# Designing a minibinder for a Calidithermus outer membrane β-barrel domain protein

The target is an outer membrane protein beta-barrel domain protein from Calidithermus.

Target sequence: MRPYLVLLALLWGMASAQSYEPNRLFVGAGLDFNWLAGSSYPSLTFQAGDYDLFGSLGLRAHVGFGQGSVGFFEFGLHALSALGQGRFFPYGGGGVGVIFGGGVALWGLEGVAGAEFFVNPALSIGAEIAPSLYLANGSAVLGFRLRLGPNLR

Starting binder sequence: DEKRLTKIYVILGVVFFAALFGAPENFKAFFGLSDEKYDSIRSEAETSLDEIPRDKNGNVSAEDFAKAFMKVFKKLAS

In silico complex, binder last:
Amino acid sequence: MRPYLVLLALLWGMASAQSYEPNRLFVGAGLDFNWLAGSSYPSLTFQAGDYDLFGSLGLRAHVGFGQGSVGFFEFGLHALSALGQGRFFPYGGGGVGVIFGGGVALWGLEGVAGAEFFVNPALSIGAEIAPSLYLANGSAVLGFRLRLGPNLR
Amino acid sequence: DEKRLTKIYVILGVVFFAALFGAPENFKAFFGLSDEKYDSIRSEAETSLDEIPRDKNGNVSAEDFAKAFMKVFKKLAS
């Protein structure tokens, strides 16, 4: 518990934006509602990214902690781009993911579409959907994720 | 460039530390770590994060955070 508080305090201390800047490096969290192979489960996600890290294309990573029939966590690495530079802006892209738990790993591809709204320069609220296809030893599993949460800049 | 690399390390570092502290058993299993190696890495992470300086406004620089991540990740990789 104490290391989490230190990490959260450090991340809060990195949020210093004074203007609405979608492309500014962000750290965030989310509540995820997941559907995978006909089952649904919630998860808690932490993320960081930058929408223009490589010019017109950015990078975002996330880790999520989910509870289905067993506890698991997931990683995602996405190439994303902001499709606007206003106080409200859509974004989109895709990437790869891993779902790991119960000694089993699923690897997959994810599409991502969402939008953010700045409450103030340092804080935005985002909503996102992410269709996915996960593969396990020759089988395909379809997934879908809805994410809601804040980003700090 | 150097600023781009710092941003990459911050992005990866946030996810890395969240996994390290949030899911110890899954982190150990994912990276194939013994309990002893995990405890060493976790201790290094706690120390490195505690040592990150804050300015008068409480702000933490991306560069200092990235350096803390690199130090801990180097220990994981050793």

All structures and outcomes here come from a structure prediction model, so real binding may differ.

## The middle of helix 1 and the start of helix 2

The first design makes the substitution I11Q in binder helix 1, where the isoleucine rests against target L25, A48, G49 and A61. Predicted binding is sharply reduced, and the model no longer places the binder with confidence. A polar amide probably cannot satisfy its hydrogen bonds in this nonpolar patch. The starting design remains the incumbent, the best so far and the basis for the next substitutions.

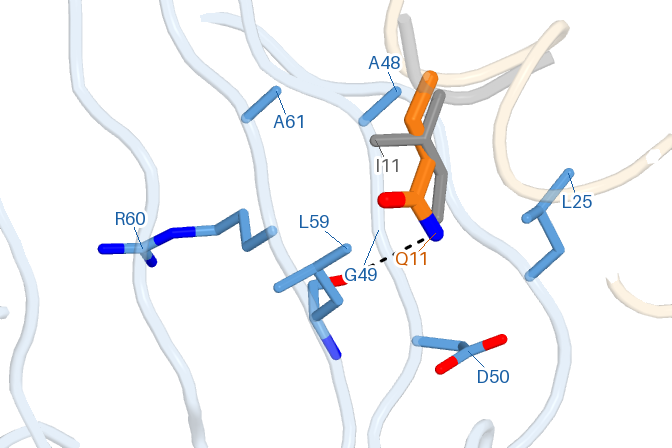
I11Q near target L25, A48, G49 and A61, with the old side chain gray, the new one orange and target residues blue. Each close-up shows one of several predicted models, with close polar atoms joined by dashes; the text goes by what most predictions agree on, which may be fewer bonds.

Next come N26H and A62M. Binder N26 lies against target F73, while A62 grazes target M14. Predicted binding is unchanged, so the incumbent stays. The histidine reaches target F72 as well as F73, and the methionine meets L25, but other contacts slip, perhaps offsetting those gains.

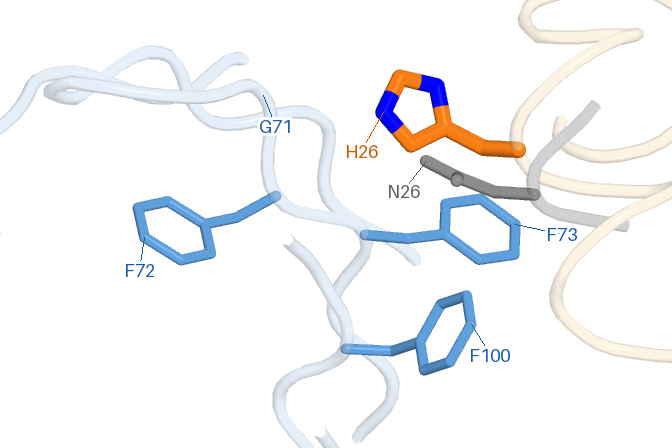
N26H with target G71, F72, F73 and F100.

A19L and N26I replace an alanine that only brushes target V63 and F65, and the asparagine beside target F73. This design is less likely to bind, by the model. Both new side chains touch F73, but binder I11, A18 and A23 lose target A61, F46 and F65 respectively. Added bulk may nudge helix 1 out of place, though either substitution could be responsible.

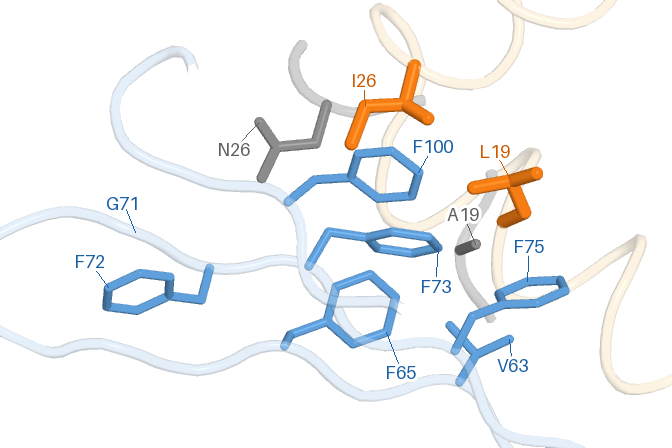
N26I and A19L among target V63, F65, F73 and F75.

A19I changes the same alanine, together with R42P at a helix 3 arginine that skims target P3. The pair is computed to be strongly unfavorable, leaving no reliable binding arrangement. Isoleucine could crowd the interface and proline could break the helix, and this design cannot separate the two.

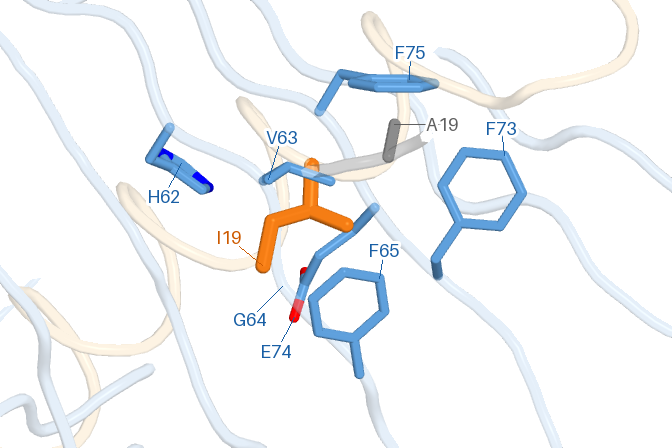
A19I, laid onto the earlier design's pose, near target V63, F65, F73 and F75.

V10I enlarges a binder valine that contacts target M14 and L25. Predicted binding is reduced. The isoleucine keeps L25 but loses M14, which may mean it fits less well. Contacts elsewhere shift just as they do with N26H and A62M, so those shifts alone do not explain the drop.

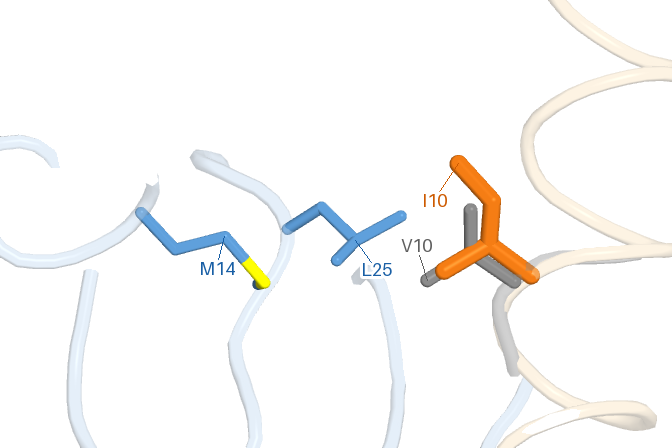
V10I beside target M14 and L25.

## Both ends of helix 1

F21E swaps a binder phenylalanine lying against target P3 and Y4 for a glutamate. Predicted binding is improved, and this design becomes the incumbent. The glutamate only lightly touches target M1, P3 and L5, while binder N26 gains a hydrogen bond to the backbone of target G71. An acid may suit the target's positively charged N-terminus, or the binder may simply settle differently without the ring.

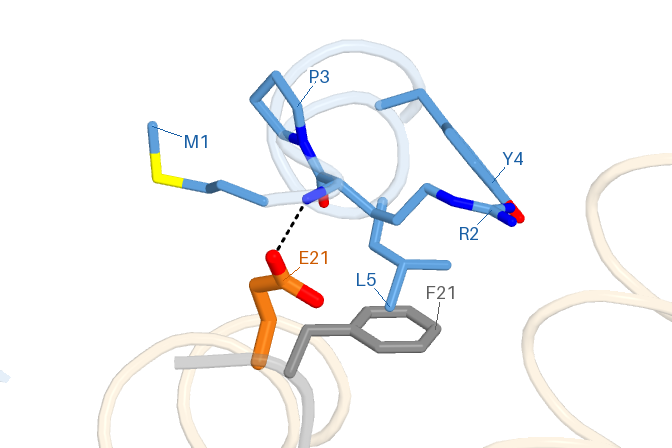
F21E next to target M1, R2, P3, Y4 and L5.

T6I alters a binder threonine with no lasting target contact. The model finds binding neither more nor less likely. The isoleucine also stays clear of the target, so its extra hydrophobic surface apparently goes unused.

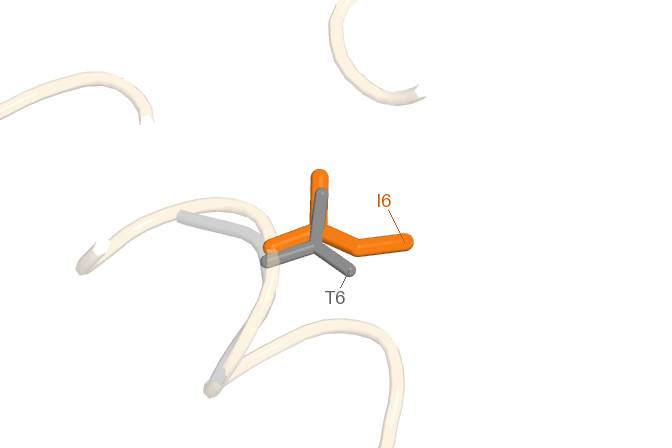
T6I, with no target residue close enough to draw.

F17L and A18I change neighbors in helix 1. In the incumbent, F17 has no consistent partner and A18 touches target F46. Predicted binding is unchanged, and neither substitution is kept. L17 stays out of contact, but I18 spans target L7, F46, V63 and F65, and binder F30 gains target F75, V98 and W107. The contacts do not explain why this broader packing brings no benefit.

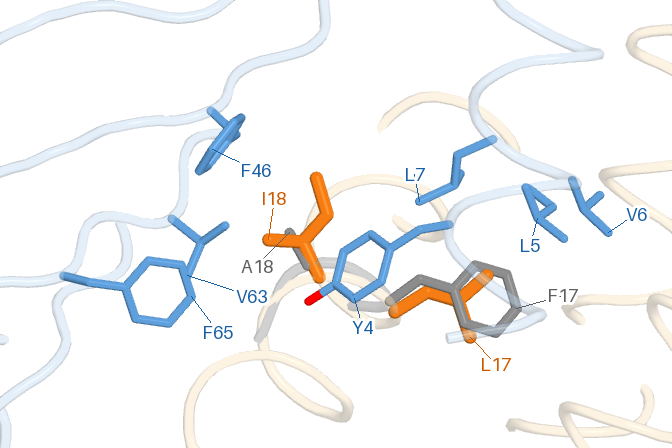
A18I and F17L with target L7, F46, V63 and F65.

## Helices 3 and 4 and the flanks of the interface

I41V and A62D affect binder helices 3 and 4, at positions that lack stable target contacts in the incumbent. The pair is computed to be neutral. V41 remains apart and D62 just brushes target L25, suggesting that both are peripheral.

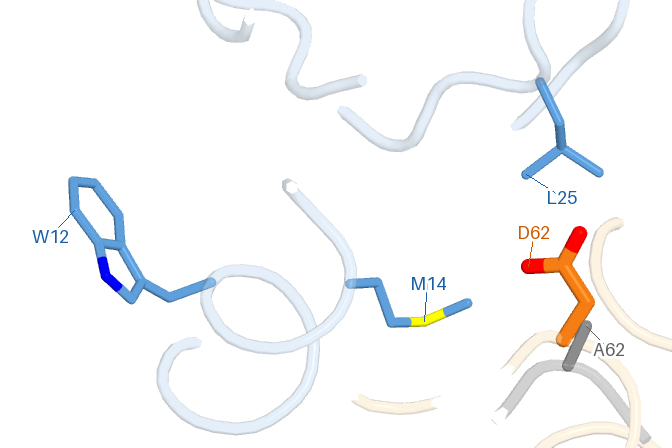
A62D near target W12, M14 and L25.

E51A removes a helix 3 charge that does not regularly meet the target. Predicted binding stays level. The alanine finds no partner either, so this charge seems dispensable for the interface.

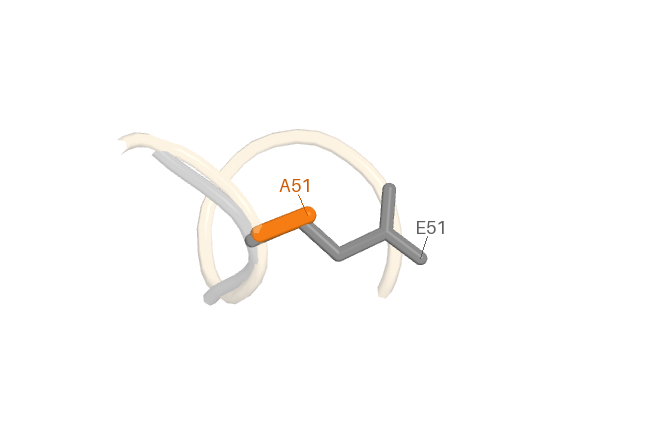
E51A, with no target residue in drawing range.

N26F and V60W introduce two aromatic side chains. Binder N26 hydrogen-bonds to target G71 and touches F73 and F100, whereas V60 now has no persistent contact. By the model, the result is less likely to bind. F26 retains both aromatic neighbors but cannot make the hydrogen bond, and W60 reaches target L8. Binder I11, A29 and F30 each lose a partner, so either ring may be disturbing the fit.

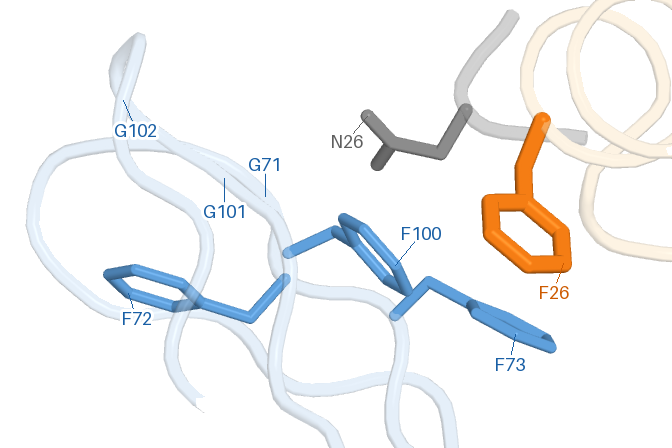
N26F beside target G71, F72, F73 and F100.

A62D now appears alone, again replacing an alanine that stands clear of the target. Predicted binding is unchanged. The aspartate grazes target M14 and L25, and although binder I11 loses L25, the position seems exposed enough to tolerate a charge.

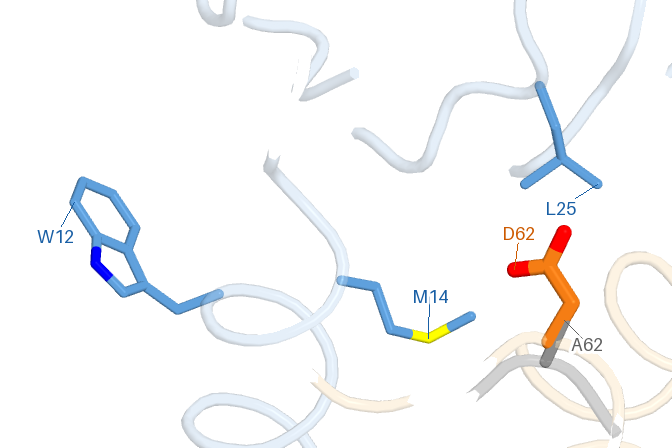
A62D on its own, with target W12, M14 and L25.

R4E reverses one binder charge and E46Q neutralizes another. R4 hydrogen-bonds to the backbone of target L53 and leans on L53 and F54, while E46 has no dependable contact. Predicted binding is greatly reduced. E4 keeps only its packing with L53, Q46 skims target R2, and binder N26 loses its hydrogen bond. R4E is the likelier cause, since glutamate is shorter and cannot donate arginine's hydrogen bond, but it is not tested alone.

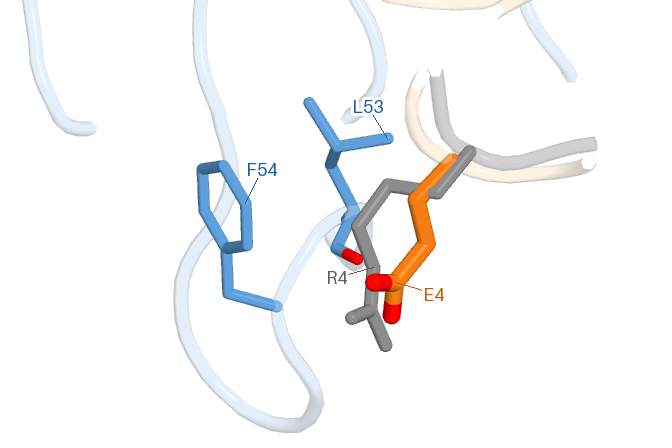
R4E next to target L53 and F54.

## The aromatic face of the barrel and the target's N-terminal helix

A18I returns, this time with L76F. Binder A18 touches target F46, and L76 sits away from the interface. The combination is computed to be favorable and becomes the incumbent, carrying E21 along. I18 contacts target F46, V63 and F65, and binder F30 again gains target F75, V98 and W107. F76 makes no lasting contact. Fuller hydrophobic packing is a plausible reason, but A18I gives similar contacts with F17L and no predicted gain, so it cannot take sole credit.

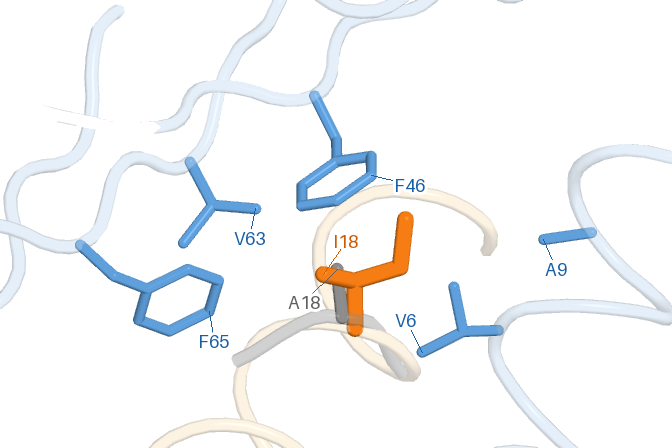
A18I against target F46, V63 and F65.

E21F restores the original phenylalanine, alongside N26L. Binder E21 now lies against target R2 and L5, and N26 bonds to target G71 while touching F73 and F100. Predicted binding is unchanged, and the incumbent stands. F21 meets target P3, and L26 nestles against G71, F72, F73 and F100. That packing may compensate for the lost polar groups, so neither E21 nor the hydrogen bond looks essential.

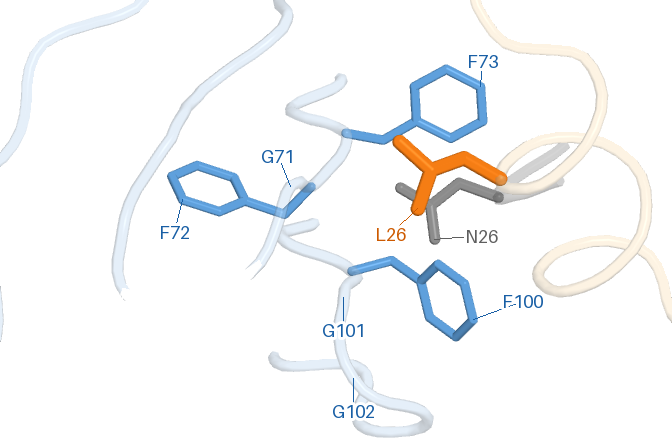
N26L among target G71, F72, F73 and F100.

D50E lengthens a binder aspartate in helix 3 that has no regular target partner. The design is about as likely to bind as the incumbent, by the model. E50 touches and hydrogen-bonds to target Y4, and binder E46 also gains a bond to it. Such bonds may add little if they merely replace bonds to water.

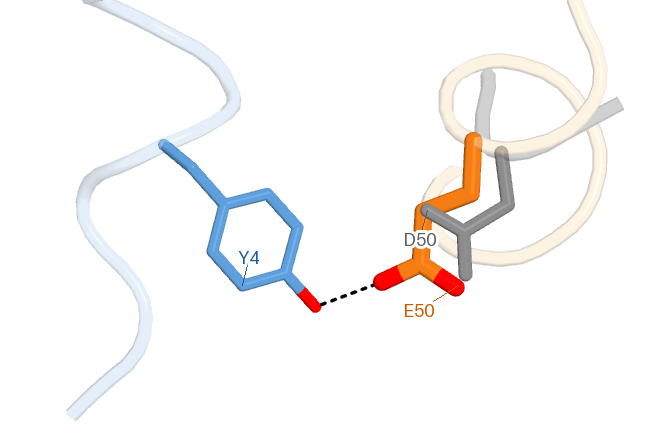
D50E with target Y4.

V14F puts a ring where the binder's valine contacts target V27 and A48. It is computed to be neutral and is not kept. The phenylalanine also reaches target L8, L11, F46 and Q47, while binder F30 loses target F75. There seems to be room here, but filling it may cost packing elsewhere.

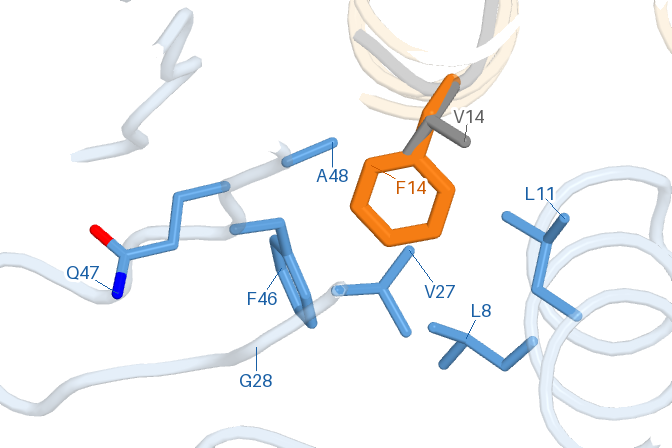
V14F surrounded by target L8, L11, V27, F46, Q47 and A48.

## What this target wants from a binder

The best design overall carries A18I, F21E and L76F. Its interface is confidently modelled, and its predicted binding is improved over the start.

Final binder sequence: DEKRLTKIYVILGVVFFIALEGAPENFKAFFGLSDEKYDSIRSEAETSLDEIPRDKNGNVSAEDFAKAFMKVFKKFAS

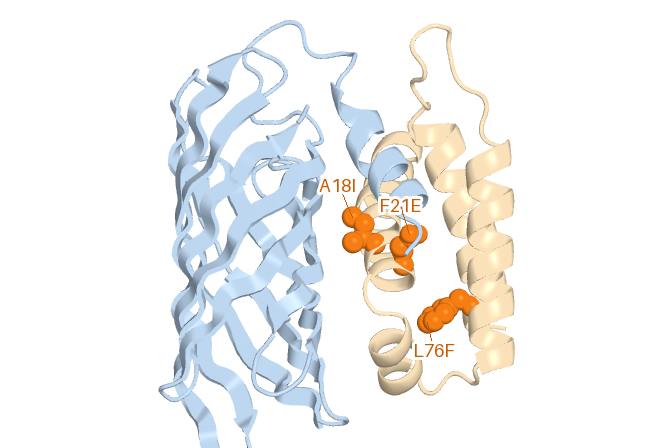
The final complex, with the target pale blue, the binder pale orange and side chains that differ from the start as orange spheres.

The predictions favor a hydrophobic stripe along binder helix 1, laid against the barrel's strands. I11, over target L25, A48 and G49, is the clearest case for staying nonpolar. Position 10 prefers valine to isoleucine, while position 14 accepts valine or phenylalanine. V15 covers target A61, H62, V63 and F75, and I18 covers F46, V63 and F65. In helix 2, F30 spreads across target F73, F75, V98, F100 and W107, although V15 and F30 are never varied.

Polar groups sit at the ends of the stripe. Binder R4 bonds to the backbone of target L53, and K7 forms a salt bridge with target D50. At the other end, E21 lies by target R2, which also pairs with binder E46, and N26 bonds to target G71. Glutamate at 21 is favored on its own, though phenylalanine does as well when paired with leucine at 26.

The predictions argue against glutamine at 11. Larger residues at 19, proline at 42, isoleucine or phenylalanine at 26, tryptophan at 60, and R4E with E46Q also deserve caution, though each comes from a paired substitution. Changes at binder positions 6, 41, 50, 51 and 62 make little computed difference, and extra contacts alone do not reliably improve predicted binding.